Mutating an antibody against a DUF1934 protein

A tyrosine on one loop of the target, with a proline beside it, sits between the heavy and light chains of the starting antibody Fv. The target is a DUF1934 domain-containing protein from Bacillales, possibly just one domain of it. None of these binders has been made or assayed; every structure and binding effect is a prediction.

Target: MPDNQPHKYGVSITLASRYDGETSVLSVGGEAVQKGKQLYIRFEEPGQGPQGPEVSVRTTIKILEDELRIIRHGGVESEQSFQSGRRLPGFYRSPYTQFNLSTETSTLGISRQGRSLTAAWEYELYVYDEPSGQFAISLHIQEEP

Starting Fv: VH: QVQLQQSGAELVRPGTSVKISCKASGYTIKIFGIGWVKQRPGHGLEWIGDIFMGSGRTNYNEKFKGKATLTADTSSSTAYMQLSSLTSEDSAVYFCATRLPFGDYWGQGTTLTVSS VL: DIQMTQSSSSFSVSLGDRTTITCKASEDISKNLAWFQQKPGNAPRLLISGYSTSKTGVPSRFSGSGSGKDYTLSITSLQTEDVATYYCQQLYTISITFGGGTKLEIK

Predicted starting complex, target first:
């Protein structure tokens, strides 16, 4: 890209998370901002509870060539970072719980084609220094017309 | 769909112990934390501590160290809080709660009455 | 521990009115603050987290503001479903603490 000015566009986002044989899928609209080699994906994860709608979580996914970071604000404050072959620090805070986390990523594949993006990664979640589960994530970003 | 179901009300004598349960359903228990909150009239809400279900790692409010012990049984998707050496100050409603990216979930509360 | 003080234990307000609930921390908590709503017979629910942010599912009449030690929850155009007790909570330290609560009643 020829300059550092942000390029903002609408996207559809499909984020699938597989854990212990179960899969959850989030499909949501959002926006992408390209700044240099970094792609920022921003969206809201709506809250729903037994007492009706809850406060949403605003999520930013920062994507570079071989690195991905998920940042959440709102109902949850968290950061998780992923890079193939690395165990990277993170955290998770909610009104009820606070934990130091780390994620040990075995594989991370990121493929861009124009303004579409597919990413897939696998990791082990650590809470402090104890393994707490294995995850497989897929992310699909498609430009909105 | 996601629900936290707590054990029923307890009436107990001072100096004894009680164990309150919080059973999670509708999601995988290894990827979330359960927090515990005490509520007494006139004293508002007090955070007791939390537990990460998959690892059993805990954090405690210093005020509740020695009073509360948090454990988890991943096979039954159940968190437990044991309160020891009970006094009338422990009479309260106790809640378990969690926040997932898609919402807040609270147990219904467990009323504990410690009577002399 | 960081003490959270809500100076008013209760307010009586009219439907449709604007009201504010205040919360003061004993130390600077850098906007690490949440607001809870608890209706009679129910568990508390998270209403606001952090400073005022865009919120899906929470009515727009609720907003939070503040910085440092001083924080407010504003309710514009009060409705019957807003009759509840409101608690602030600091999340700045591992030892999470709540305010004493402020009960809203209808005149």
């Amino acid at each position: 890209m020829p300059d550092n000015q942000p390029h903002k566009y609408g996207v559809s986002i499909t984020l699938a998370s597989r854990y212990d044989g179960e899969t959850s899928v989030l499909s949501v609209g959002g926006e992408a901002v390209q700044k240099g080699k970094q792609l920022y994906i921003r969206f809201e994860e709506p809250g729903q509870g037994p007492q009706g709608p809850e406060v949403s979580v605003r999520t930013t996914i920062k994507i570079l060539e071989d690195e991905l970071r998920i940042i959440r604000h709102g109902g949850v404050e968290s950061e998780q970072s992923f890079q193939s072959g690395r165990r990277l620090p993170g955290f998770y805070r909610s009104p009820y719980t606070q934990f130091n986390l780390s994620t040990e990523t075995s594989t991370l594949g990121i493929s861009r084609q124009g303004r579409s993006l597919t990413a897939a990664w696998e990791y082990e979640l650590y809470v402090y220094d104890e393994p707490s589960g294995q995850f497989a994530i897929s992310l699909h970003i498609q430009e909105e017309p | 769909q996601v629900q936290l179901q707590q054990s029923g009300a307890e009436l107990v004598r001072p100096g004894t112990s009680v164990k309150i349960s919080c059973k999670a359903s509708g999601y995988t228990i290894k990827i979330f934390g359960i927090g515990w909150v005490k509520q007494r009239p006139g004293h508002g809400l007090e955070w007791i501590g939390d537990i990460f279900m998959g690892s059993g790692r805990t954090n405690y409010n210093e005020k509740f160290k020695g009073k509360a012990t948090l454990t988890a049984d991943t096979s039954s998707s159940t968190a437990y809080m044991q309160l020891s050496s009970l006094t009338s100050e422990d009479s309260a409603v106790y809640f378990c709660a969690t926040r997932l990216p898609f919402g807040d979930y609270w147990g219904q509360g467990t009323t504990l009455t410690v009577s002399s | 521990d960081i003490q959270m003080t809500q100076s008013s234990s209760s307010f009586s307000v009219s439907l449709g009115d604007r009201t504010t609930i205040t919360c003061k921390a004993s130390e600077d908590i850098s906007k690490n603050l949440a607001w809870f709503q608890q209706k009679p017979g129910n568990a508390p629910r998270l209403l606001i987290s952090g400073y005022s942010t865009s919120k899906t599912g929470v009515p727009s009449r609720f907003s939070g503001s503040g910085s440092g030690k001083d924080y407010t929850l504003s309710i514009t155009s009060l409705q019957t479903e807003d009759v509840a007790t409101y608690y602030c909570q600091q999340l700045y330290t591992i030892s999470i603490t709540f305010g004493g609560g402020t009960k809203l009643e209808i005149k």

Numbering runs sequentially along each chain, and antibody residues are marked heavy or light. Each round mutates the incumbent, the best design so far.

Light Q89, in CDR-L3, rests against target P95 and hydrogen-bonds to its backbone. What does Q89T do? Predicted affinity falls, and the variant has no reliable modelled pose. Threonine is probably too short to reach that backbone.

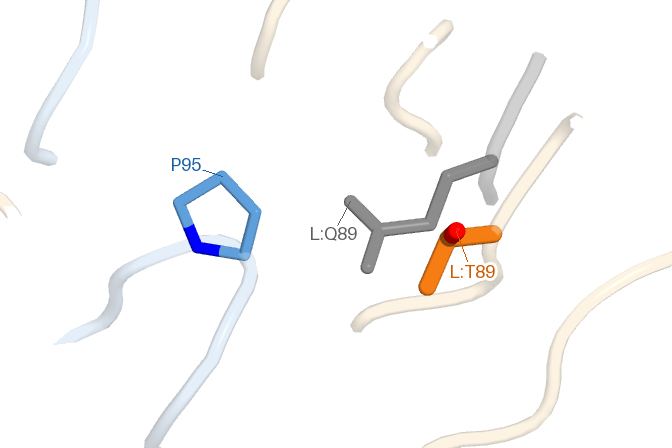
Light Q89T near target P95, with the old side chain gray, the new one orange and the target blue. These views use one predicted model apiece and draw its polar contacts as dashes; a bond that most other predictions lack is treated as absent in the text.

Heavy N59 hydrogen-bonds to target Y128 and the backbone of target Q98, while light I96 leans on target Y96. How does heavy N59R/light I96W fare? It is predicted to destabilize the complex greatly, and its placement is uncertain. Both side chains grow and may crowd the interface, but either could be responsible.

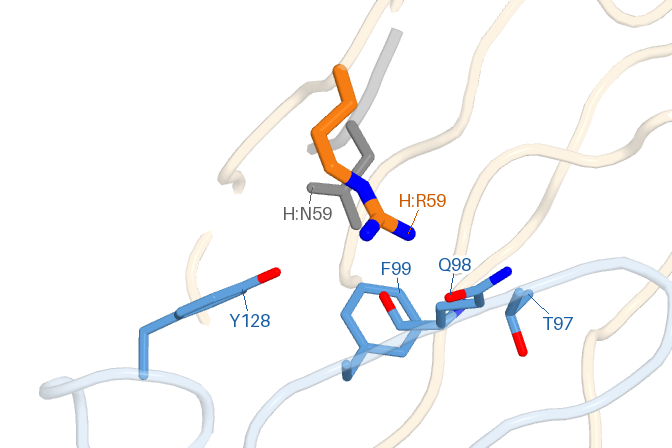
Heavy N59R, overlaid on the earlier pose, with target T97, Q98, F99 and Y128.

Light L91 also lies against target P95. What follows from its isomer, L91I? The variant is a poorer predicted binder, with no dependable pose. Isoleucine branches closer to the backbone, a shape that may fit less well beside the proline ring.

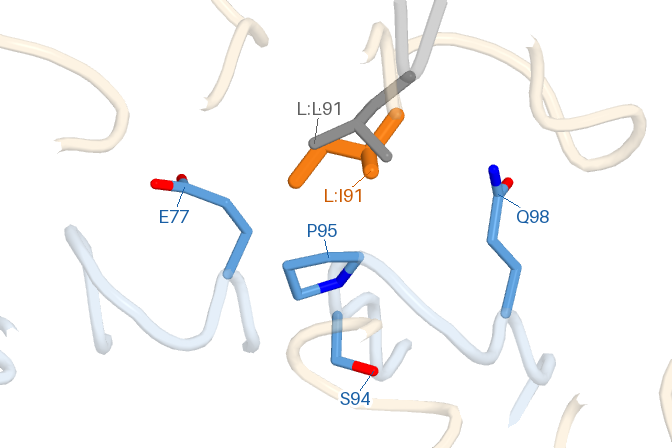
Light L91I, overlaid on the earlier pose, with target S94, P95 and Q98.

Heavy K30, in CDR-H1, touches target Y19. What happens with K30A? Predicted affinity is much lower, and no pose can be trusted. Alanine lacks the long chain that lay against the ring, though that contact alone hardly explains so large an effect.

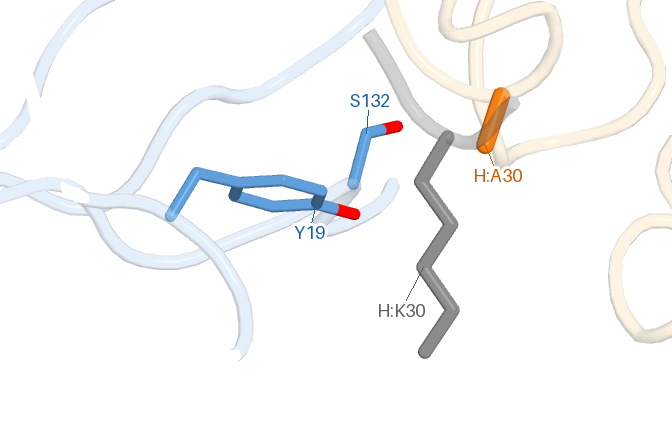
Heavy K30A, overlaid on the earlier pose, with target Y19 and S132.

In CDR-H3, heavy T98 grazes target Y96. Heavy D104 packs against and hydrogen-bonds to that tyrosine, but also presses on the like-charged target E54. What is the effect of T98L/D104Y? Predicted affinity falls sharply, leaving the binding geometry unresolved. Any relief of repulsion may be outweighed by losing the aspartate's hydrogen bond or adding bulk around the tyrosine; the two mutations cannot be judged separately.

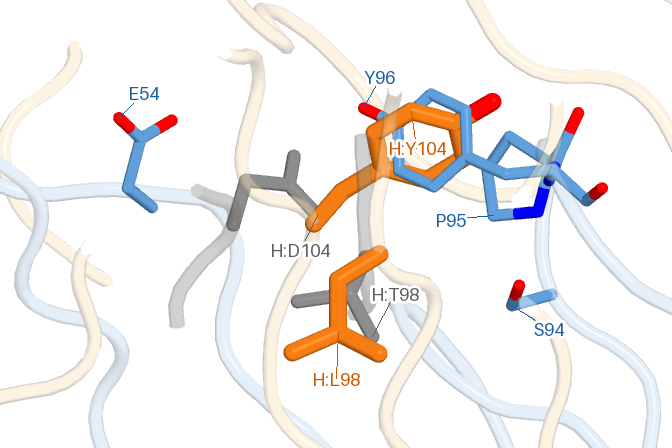
Heavy T98L/D104Y, overlaid on the earlier pose, with target E54, P95 and Y96.

Heavy I31 contacts target F135. How does I31V compare? Predicted affinity rises, and this variant replaces the starting design as the incumbent. Valine keeps the contact with target F135 and also meets target Y19, perhaps because losing a methyl group lets the loop settle closer to both rings.

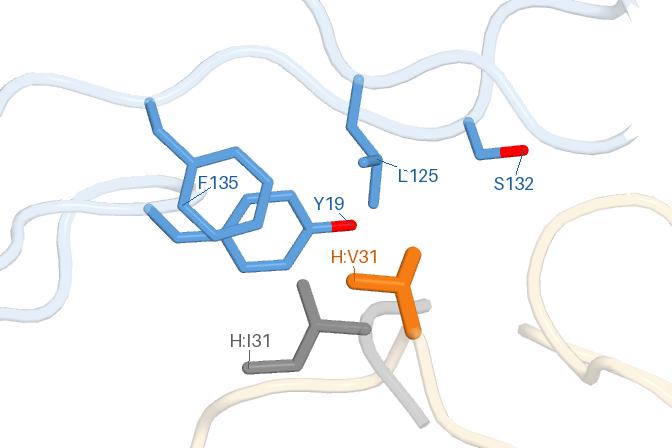
Heavy I31V with target Y19, L125, S132 and F135.

Heavy F52, in CDR-H2, covers a hydrophobic patch of target F99, L125 and V127. What does F52W do there? It is predicted to stabilize the complex and is carried forward. Tryptophan retains those contacts, reaches target L101 and hydrogen-bonds to target S132. Its larger ring, with an NH donor, seems suited to a greasy surface with a polar rim. Elsewhere, heavy T28 and K30 now touch target Y19.

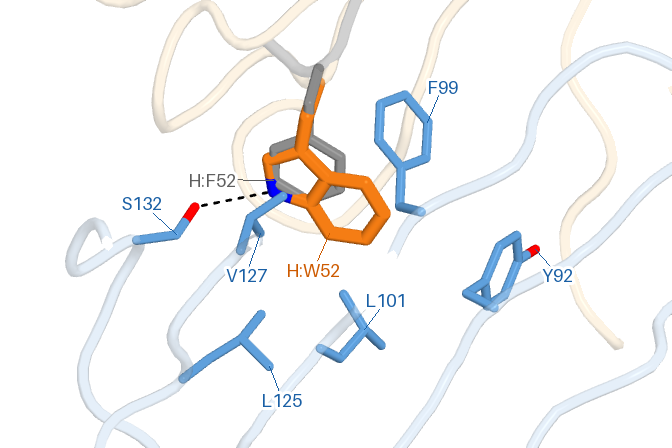
Heavy F52W with target F99, L101, L125, V127 and S132.

Heavy V31 now sits against target Y19 and F135, while light L91 contacts target P95 and has a backbone hydrogen bond to target R93. What comes of heavy V31Q/light L91F? The pair is a much better predicted binder and becomes the incumbent. Glutamine keeps both aromatic contacts and adds hydrogen bonds to target Y19 and to the side chain and backbone of target S132. Phenylalanine spreads across target S94 and P95, and its backbone bonds to target Q98 instead. Both look plausible as contributors, but this round cannot divide the credit.

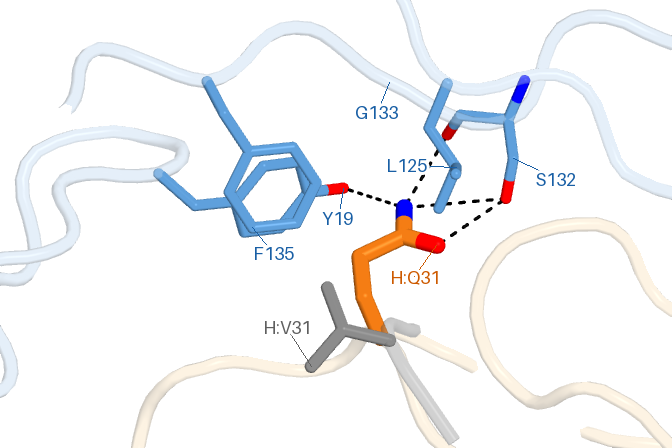
Heavy V31Q with target Y19, S132 and F135.

Heavy Q31 thus has both packing and polar contacts with target Y19, S132 and F135. What if Q31I restores the starting residue? Predicted affinity is far lower. Isoleucine still touches both rings but makes none of the hydrogen bonds, and heavy W52 loses contact with target L101. With light F91 unchanged, this isolates glutamine's advantage over isoleucine, which likely lies in its amide. Whether light F91 helps by itself remains unknown.

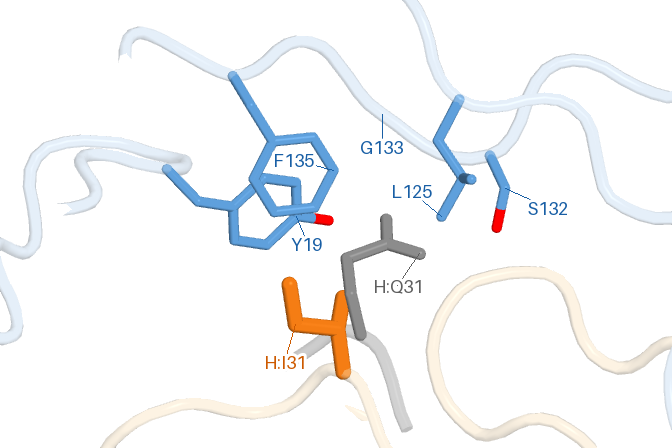
Heavy Q31I with target Y19, S132 and F135.

Heavy R99 lies along target G75, V76, S94 and Y96, hydrogen-bonding to the backbone of target V55 and, through its own backbone, to target Y92. How does R99K perform? It is predicted to destabilize the complex severely, and no convincing pose emerges. Lysine keeps the charge, so arginine's reach and flat, hydrogen-bonding guanidinium group probably matter.

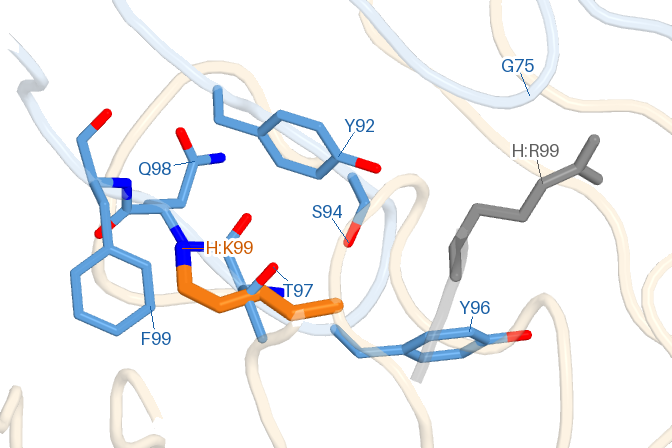
Heavy R99K, overlaid on the earlier pose, with target G75, Y92, S94 and Y96.

Heavy P101 touches target R72, and heavy Q31 still bonds to target Y19 and S132. Where does Q31I/P101F lead? It gives a far poorer predicted binder whose pose is in doubt. Q31I was already costly alone, so this says little about P101F beyond its failure to compensate.

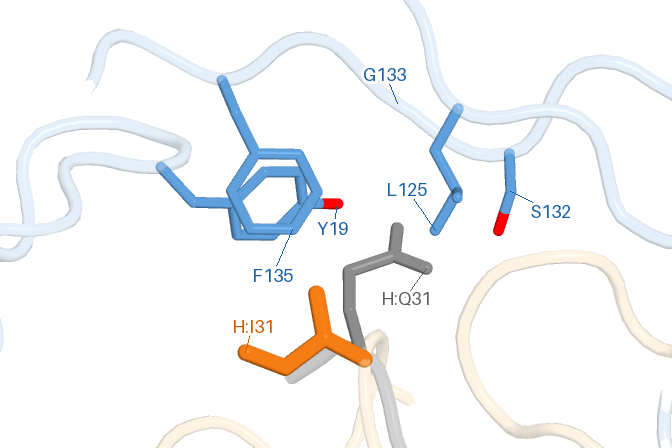
Heavy Q31I, overlaid on the earlier pose, with target Y19, S132 and F135.

Heavy G54 only brushes target S132. What does the added methyl group of G54A do? Predicted affinity is lower. Alanine likewise makes little contact, while heavy W52 loses target L125 and light F91 picks up target R93. The methyl may shift CDR-H2 enough to disturb the nearby tryptophan.

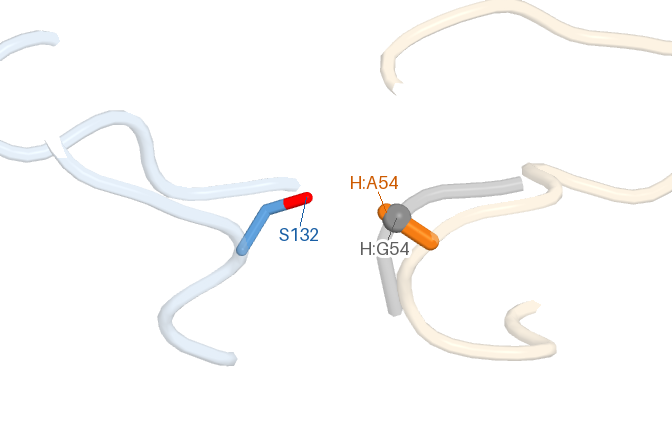
Heavy G54A with target S132.

Light S54, in CDR-L2, makes only glancing contact with target R58. What does S54R bring? Predicted affinity falls steeply. The arginine finds no stable partner, and contacts shift elsewhere: heavy R99 loses its bond to target V55, and heavy P101 and D104 stop packing against target R72 and E54, although other contacts appear. Repulsion from target R58 might contribute, but the local contacts do not explain these distant changes.

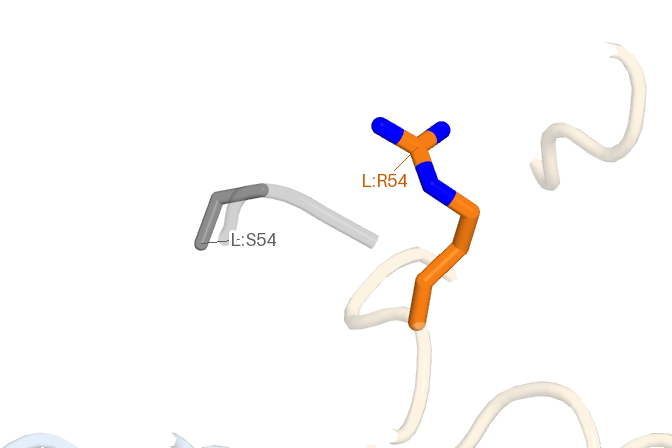
Light S54R, with the old binder overlaid on the new pose and no target residue near enough to draw.

Heavy R99 stretches between the target loops bearing V55, G75 and Y96. What happens with R99V? The mutation is predicted to destabilize the complex strongly, with no credible pose. Valine has neither the length nor the side-chain donors of arginine, which supports the inference drawn from lysine.

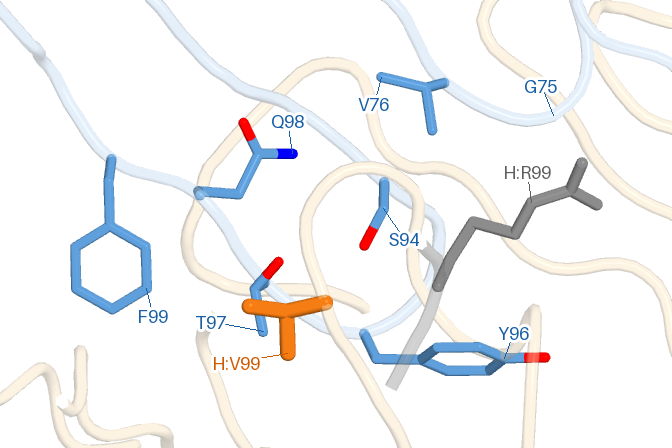
Heavy R99V, overlaid on the earlier pose, with target G75, V76, S94 and Y96.

The best design overall carries heavy I31Q/F52W and light L91F. Its predicted affinity is far higher than that of the start, and its interface is modelled with confidence.

Final Fv: VH: QVQLQQSGAELVRPGTSVKISCKASGYTIKQFGIGWVKQRPGHGLEWIGDIWMGSGRTNYNEKFKGKATLTADTSSSTAYMQLSSLTSEDSAVYFCATRLPFGDYWGQGTTLTVSS VL: DIQMTQSSSSFSVSLGDRTTITCKASEDISKNLAWFQQKPGNAPRLLISGYSTSKTGVPSRFSGSGSGKDYTLSITSLQTEDVATYYCQQFYTISITFGGGTKLEIK

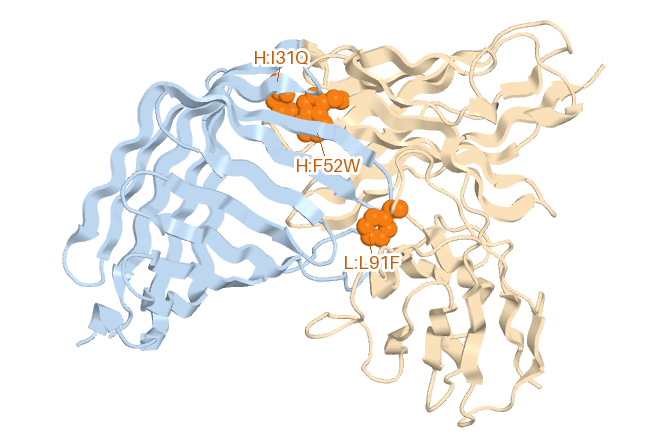
The final complex, with the target pale blue, the binder pale orange and side chains that differ from the start as orange spheres.

The predictions favor a snug enclosure for target P95 and Y96. Light F36, L46, Q89 and F91 surround the proline, while heavy R99, D104 and W106 and light I96 meet the tyrosine. Within this core they prefer arginine at heavy 99 and the reach of glutamine at light 89. Beside it, they favor tryptophan at heavy 52 to cover the target's hydrophobic strand face, and glutamine at heavy 31 to pack against target F135 while bonding to target Y19 and S132.

They disfavor lysine or valine at heavy 99, isoleucine at heavy 31 or light 91, alanine at heavy 30 or 54, and arginine at light 54. Added bulk around target Y96 and Q98 also looks risky, though that evidence comes only from paired mutations.